# Editing a nanobody against ComGF

The target is the *Bacillus* competence type IV pilus minor pilin ComGF.

Target sequence: MQLFLFLSFGCVLIFSAAEKARPFEDINRFSQMEWKQTVQQLDEELSRAAAVKSVKGGKALEYISDQGRVITIEPYQEMLRKRTDQAGHLPLLHKVKQFHVRTSQYRAILKVTDGSGKVHEAVFFTYKGVVPKS

Starting nanobody, numbered sequentially along the chain: QVQLQESGGGLVQPGGSLRLSCAASGRTSSNDARSWFRQAPGKEREFVATANPDSRTRFYADSVQGRFTVSRDNAKNTVYLQMNSLKPEDTAVYYCAIRVEENDGSIKMYWGQGTQVTVSS

Structure prediction before any mutation:
Amino acid sequence: MQLFLFLSFGCVLIFSAAEKARPFEDINRFSQMEWKQTVQQLDEELSRAAAVKSVKGGKALEYISDQGRVITIEPYQEMLRKRTDQAGHLPLLHKVKQFHVRTSQYRAILKVTDGSGKVHEAVFFTYKGVVPKS
Amino acid sequence: QVQLQESGGGLVQPGGSLRLSCAASGRTSSNDARSWFRQAPGKEREFVATANPDSRTRFYADSVQGRFTVSRDNAKNTVYLQMNSLKPEDTAVYYCAIRVEENDGSIKMYWGQGTQVTVSS
């Protein structure tokens, strides 16, 4: 099972055999792998963010990256997506029924409800603090 | 709709100090966060400091912590960056930025044109 791995001499075949170790993700259902990857990415980015805010009544998260870009995490067509400077479309999660963001001074708490109604929650520390709601 | 003008940059020797100013005009609020970023030649722009609306909440990049102080004067609609113990690595164009909440609740960033700081013998 393990190993497609050492096949530089067969780099081409490495792809055909190595893919057995990779989980197949069906974009028509919620994926725990996508969830874990999304959480890991946001943990890194929010810890470095210059500012973090819950927007649209808690239905979206916006933050300022350490390079000054405005990043939006929001629901779109049964997915959770990331946009940069209010442009582009990067799907992070599929089969998202609801998305909600709560914030406190140094934390953002994200809740995602999948299509089956199961709730997935993650807490992120925001070292530079959260901008209060206006 | 928001205009920002930085000033106070210049040439300074290592170990020296400079004070940058950024005057804002147009539609601003005391509840907007005011930030400084910088960009050295050939590098990506990086965060330096932010003054949140709370009079006591300030944040700094690790590389400037303890040497730089951000402050704001709401009556003059101005944010300052006091830079002490300057190093050649601090050489960059320094940009003032203001984070504004739009009518739909989204965030928009406004940027000044930048002021050059050069730290060299």

All structures and outcomes here are computed predictions, and no binding has been measured.

## Trial 1: phenylalanine 59 to methionine, isoleucine 107 to arginine

The binder's Phe59, in CDR2, rests against target Tyr106, Tyr127, Lys128 and Gly129. Its Ile107, in CDR3, contacts target Lys53, Glu62 and Val70, with backbone hydrogen bonds to Glu62 and Gln86. With methionine and arginine in their places, the predicted binding verdict is strongly unfavorable, so the start remains the running best. No reliable pose emerges, but arginine may be repelled by target Lys53.

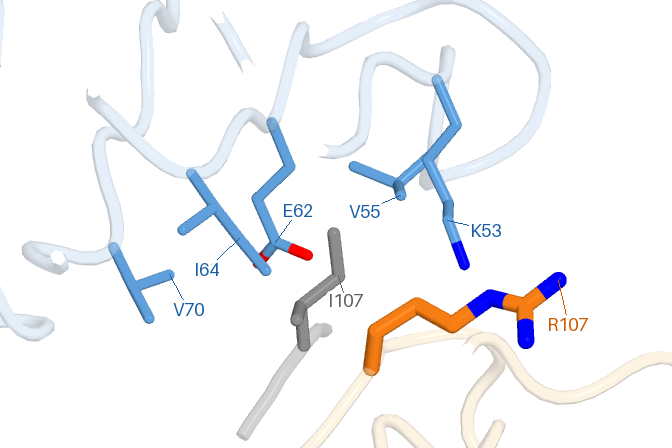
Isoleucine 107 (old side chain, gray) to arginine (new, orange), with target Lys53, Glu62 and Val70 (blue). Only one of the repeated predictions is pictured each time, with dashes for its possible hydrogen bonds; some don't hold up in repeat predictions, and the text doesn't count them.

## Trial 2: phenylalanine 59 to methionine, arginine 99 to tyrosine

Binder Phe59 lies against the target patch around Tyr127, and CDR3's Arg99 against target Ala51, Ile64 and Val131. Carrying both edits, the binder forms a predicted interaction far weaker than that of the running best. Its placement is uncertain; a rigid ring may fit poorly where flexible arginine lies.

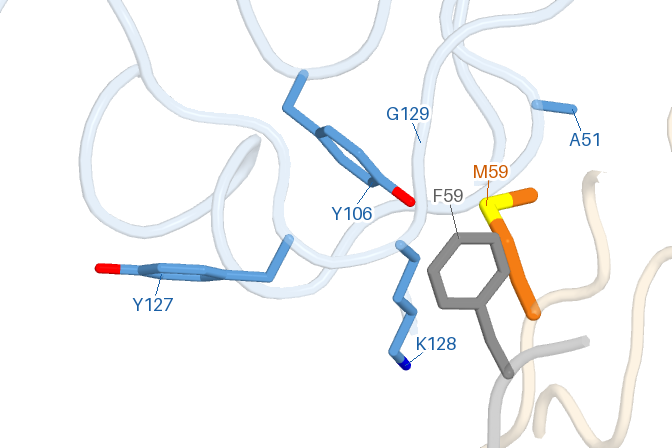
Phenylalanine 59 to methionine, with target Tyr106, Tyr127 and Lys128.

## Trial 3: phenylalanine 59 to tyrosine, isoleucine 107 to threonine

These edits introduce hydroxyls where binder Phe59 meets the target's Tyr127 patch and binder Ile107 meets target Lys53, Glu62 and Val70. In short, much worse binding is expected. The new contacts are unresolved, though threonine may be too short and polar to replace isoleucine.

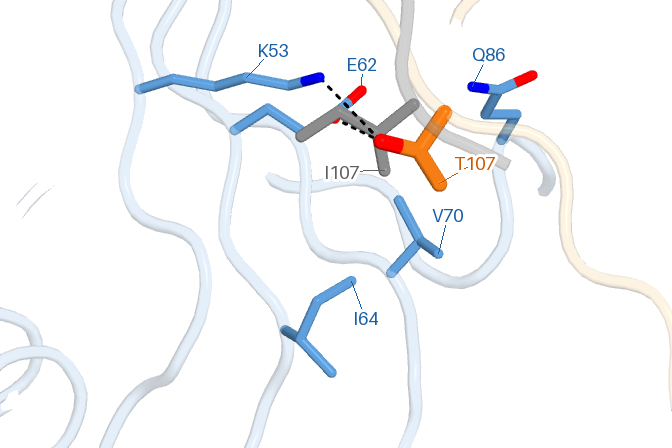
Isoleucine 107 to threonine, with target Lys53, Glu62 and Val70.

## Trial 4: arginine 99 to histidine, aspartate 104 to proline

Binder Arg99 touches target Ala51, Ile64 and Val131, while binder Asp104 has no consistent partner. The pair reads as a large loss for predicted binding. No dependable pose results. Histidine may lack arginine's reach, or proline may distort CDR3.

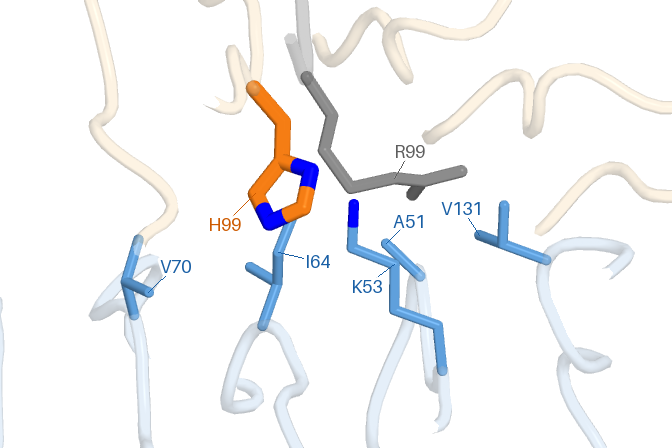
Arginine 99 to histidine, with target Ala51, Ile64 and Val131.

## Trial 5: phenylalanine 59 to arginine, isoleucine 107 to valine

Binder Phe59 contacts the patch containing target Lys128, and binder Ile107 contacts target Lys53, Glu62 and Val70. According to the prediction, this variant binds worse than the running best. Its pose is uncertain, but a positive charge beside target Lys128 or valine's shorter reach could be responsible.

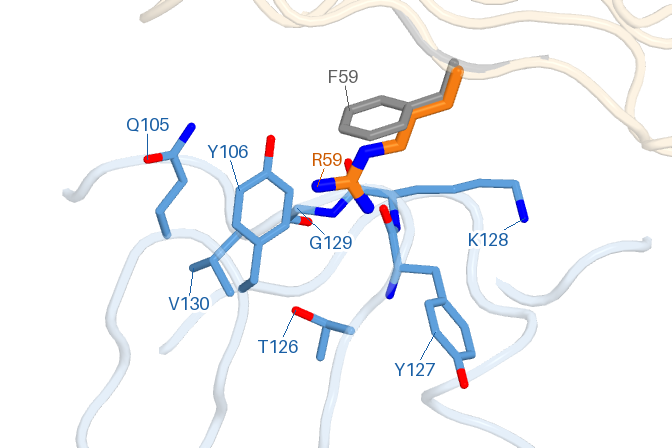
Phenylalanine 59 to arginine, overlaid on the earlier pose, with target Tyr106, Tyr127 and Lys128.

## Trial 6: phenylalanine 59 to methionine, glutamate 101 to aspartate

Binder Phe59 covers the target's Tyr127 patch, while CDR3's Glu101 forms a salt bridge with target Lys53 and a hydrogen bond with Ser134. The computed verdict on these edits is about neutral, and the running best stands. Binder Met59 keeps only target Lys128, and binder Asp101 only the salt bridge, suggesting that the lost contacts are dispensable. This also points to the partner edits, rather than methionine, in trials 1 and 2.

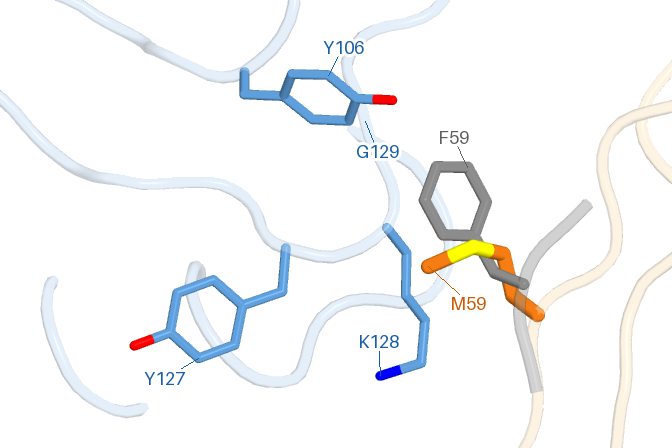
Phenylalanine 59 to methionine, with target Tyr106, Tyr127, Lys128 and Gly129.

## Trial 7: threonine 50 to serine, phenylalanine 59 to asparagine

In CDR2, Thr50 grazes target Ala50, and Phe59 lies on the target's Tyr127 patch. With serine and asparagine, the modelled interaction is far weaker than that of the running best. No trustworthy pose explains this, although both edits remove nonpolar surface that may support packing.

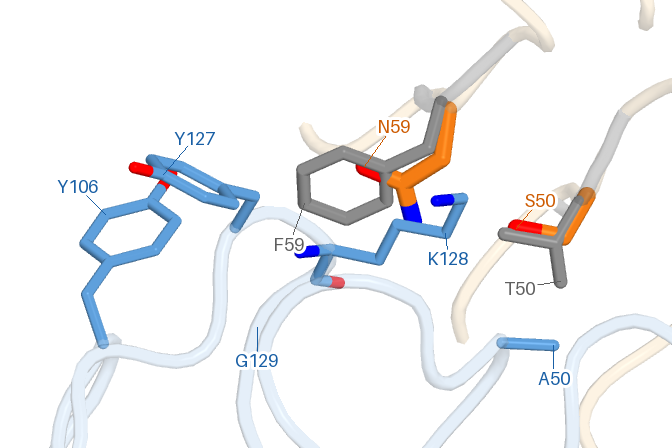
Threonine 50 to serine and phenylalanine 59 to asparagine, overlaid on the earlier pose, with target Ala50, Tyr127 and Lys128.

## Trial 8: arginine 99 to threonine, glycine 105 to proline

Binder Arg99 spans target Ala51, Ile64 and Val131, and binder Gly105 brushes target Val55. The prediction, briefly: likely worse binding. Thr99 scarcely reaches target Ile64, Pro105 meets target Lys56, and binder Arg45 comes near the like-charged target Arg69. Lost packing at position 99 plausibly contributes, though proline's effect cannot be separated.

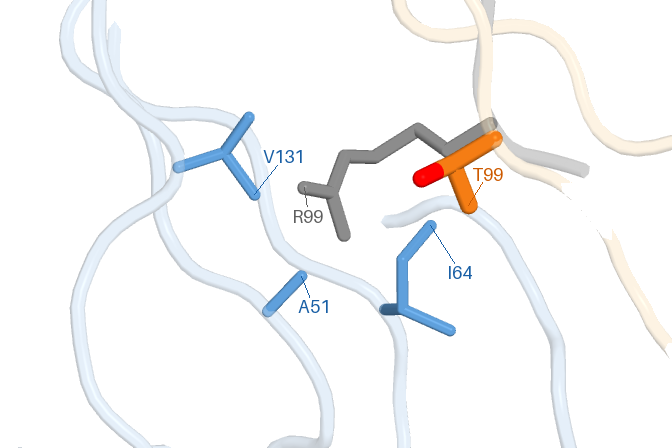
Arginine 99 to threonine, with target Ala51, Ile64 and Val131.

## Trial 9: aspartate 32 to serine, isoleucine 107 to leucine

CDR1's Asp32 has no persistent target contact, whereas binder Ile107 sits against target Lys53, Glu62 and Val70. Together the edits amount to a large gain for predicted binding, and both enter the running best.

Leu107 nestles against target Lys53 and Ile64 and keeps the backbone hydrogen bond to Glu62. Binder Gly105 gains a backbone hydrogen bond to target Lys53, while contacts with target Gly129 and Val131 lapse. Leucine branches farther from the backbone than isoleucine, which may seat the loop better. Ser32 makes no steady contact but could contribute indirectly.

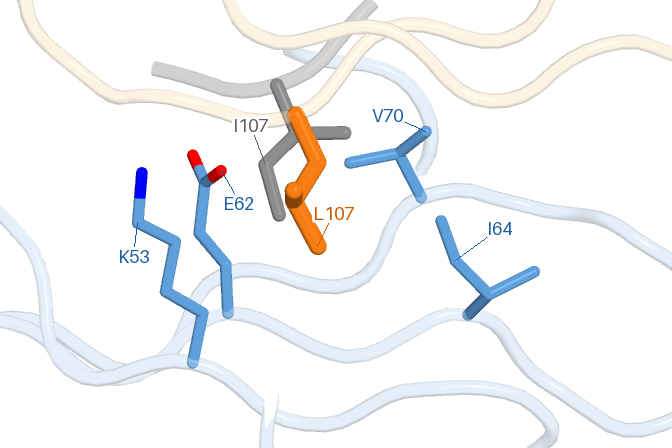
Isoleucine 107 to leucine, with target Lys53, Glu62, Ile64 and Val70.

## Trial 10: phenylalanine 59 to arginine, arginine 99 to aspartate

Binder Phe59 now rests on target Lys128, and binder Arg99 on target Ala51 and Ile64. The variant is predicted to bind far worse than the running best. It cannot be placed reliably. Short, charged aspartate probably suits that nonpolar surface poorly, and Arg59 may repel target Lys128.

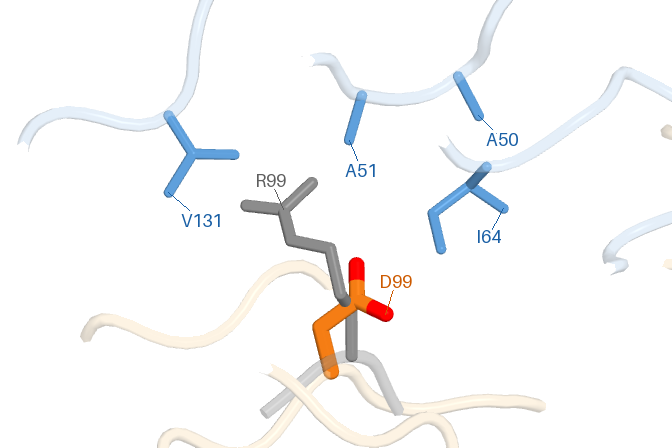
Arginine 99 to aspartate, overlaid on the earlier pose, with target Ala51, Ile64 and Val131.

## Trial 11: asparagine 52 to glutamate, methionine 109 to leucine

CDR2's Asn52 skims target Lys128, and CDR3's Met109 contacts target Ile64. For this pair, the predicted binding verdict is favorable, and both edits are carried forward. Leu109 touches target Ile64 and Gly68, Glu52 still only skims target Lys128, and binder Glu44 loses its hydrogen bond to target Gln67. Either leucine's packing or glutamate's longer-range attraction to lysine might explain the gain.

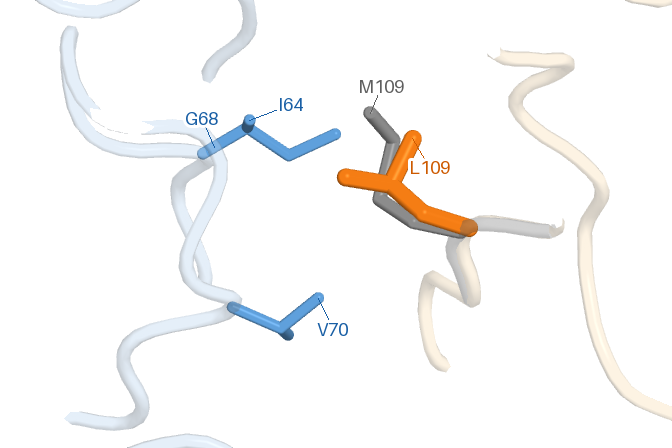
Methionine 109 to leucine, with target Ile64, Gly68 and Val70.

## Trial 12: asparagine 31 to serine, leucine 107 to arginine

CDR1's Asn31 lacks a steady partner, while binder Leu107 lies against target Lys53 and Ile64. Carrying serine and arginine, the binder is expected to interact far more weakly than the running best. The pose is unresolved, but the echo of trial 1 suggests that arginine is unwelcome beside target Lys53.

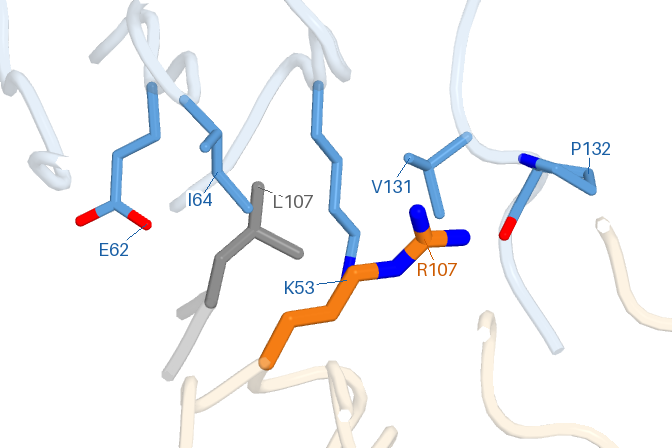
Leucine 107 to arginine, overlaid on the earlier pose, with target Lys53, Glu62 and Ile64.

## Trial 13: glutamate 101 to aspartate, leucine 109 to valine

Binder Glu101 pairs with target Lys53 and Ser134, and binder Leu109 touches target Ile64 and Gly68. Shortening both gives, in brief, much worse predicted binding. Asp101 retains only the salt bridge, and Val109 contacts target Ile64 and Val70. Aspartate appears tolerated in trial 6, so suspicion falls on valine, although the contacts do not explain so large a loss.

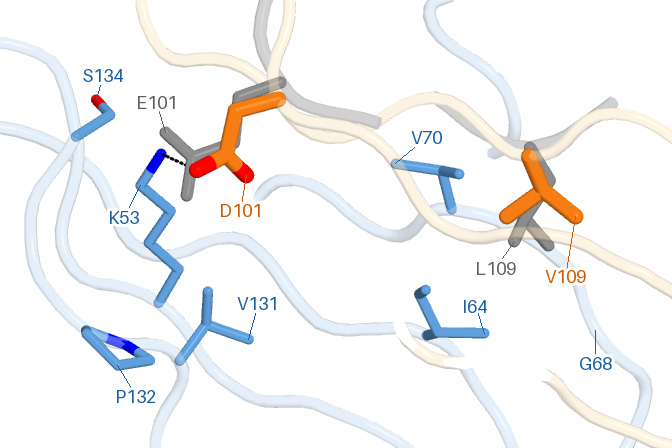
Glutamate 101 to aspartate and leucine 109 to valine, with target Lys53, Ile64, Val70 and Ser134.

## Trial 14: phenylalanine 59 to leucine, aspartate 104 to valine

In the running best, Phe59 contacts target Lys128, and Asp104 now forms a salt bridge with target Lys56. These edits register as a loss for modelled binding. Leu59 preserves its contact, but Val104 only grazes target Lys56, making the missing salt bridge the likelier cause.

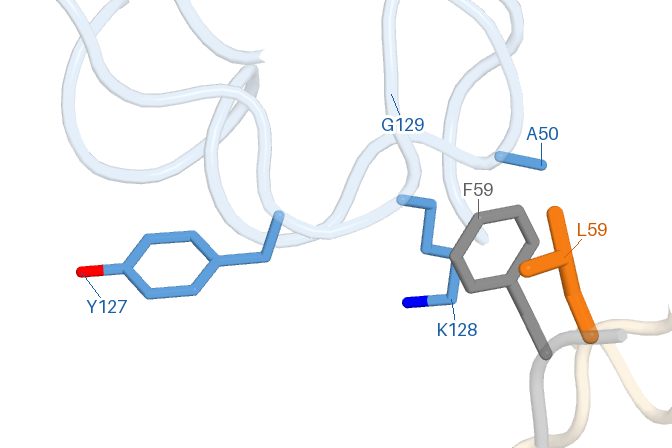
Phenylalanine 59 to leucine, with target Tyr127, Lys128 and Gly129.

## Trial 15: phenylalanine 59 to valine, leucine 109 to methionine

Binder Phe59 leans on target Lys128, and binder Leu109 on target Ile64 and Gly68. According to the prediction, the variant binds better than the running best, and both edits are kept. Val59 holds target Lys128, the restored Met109 contacts target Ile64 and Val70, and binder Arg99 regains target Val131. Position 59 apparently needs no aromatic ring. Because both directions of the methionine and leucine exchange accompany gains, their relative merit remains unsettled.

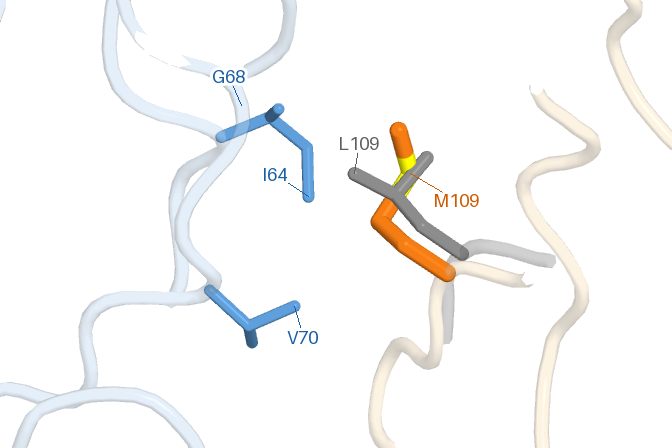
Leucine 109 to methionine, with target Ile64, Gly68 and Val70.

## The combined edits

The overall best, from trial 15, carries aspartate 32 to serine, asparagine 52 to glutamate, phenylalanine 59 to valine and isoleucine 107 to leucine. It is predicted to bind far better than the start, with a confidently modelled interface in which binder Glu52 touches target Pro132.

Final sequence: QVQLQESGGGLVQPGGSLRLSCAASGRTSSNSARSWFRQAPGKEREFVATAEPDSRTRVYADSVQGRFTVSRDNAKNTVYLQMNSLKPEDTAVYYCAIRVEENDGSLKMYWGQGTQVTVSS

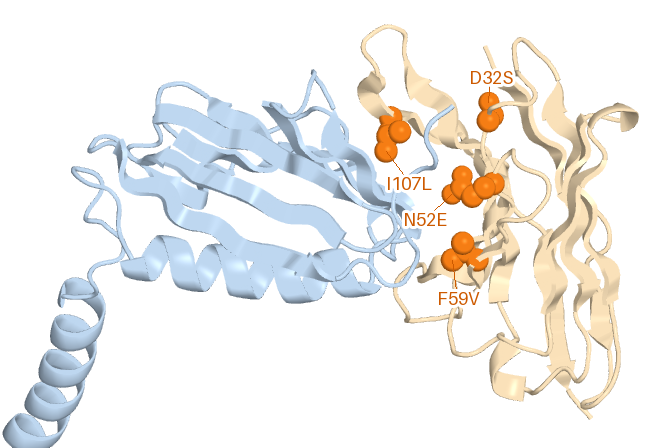
The final complex, with the target pale blue, the binder pale orange and side chains that differ from the start as orange spheres.

## What the predictions favor

The predictions favor a CDR3 that covers the nonpolar strand surface around target Ile64, using long arginine at 99, leucine at 107 and methionine or leucine at 109. An acidic residue at binder position 101 pairs with target Lys53, and aspartate at 104 seems worth keeping. In CDR2, a modest nonpolar side chain at 59 suffices against target Lys128. The binder's framework residues Phe37, Glu44, Arg45, Phe47 and Trp111, all unedited, engage target Asp66 through Gly68.

Every trial pairs two edits, so individual preferences are inferences. With that caveat, the predictions argue against replacing binder Arg99, and against arginine, threonine or valine at 107, valine at 109, and arginine or asparagine at 59.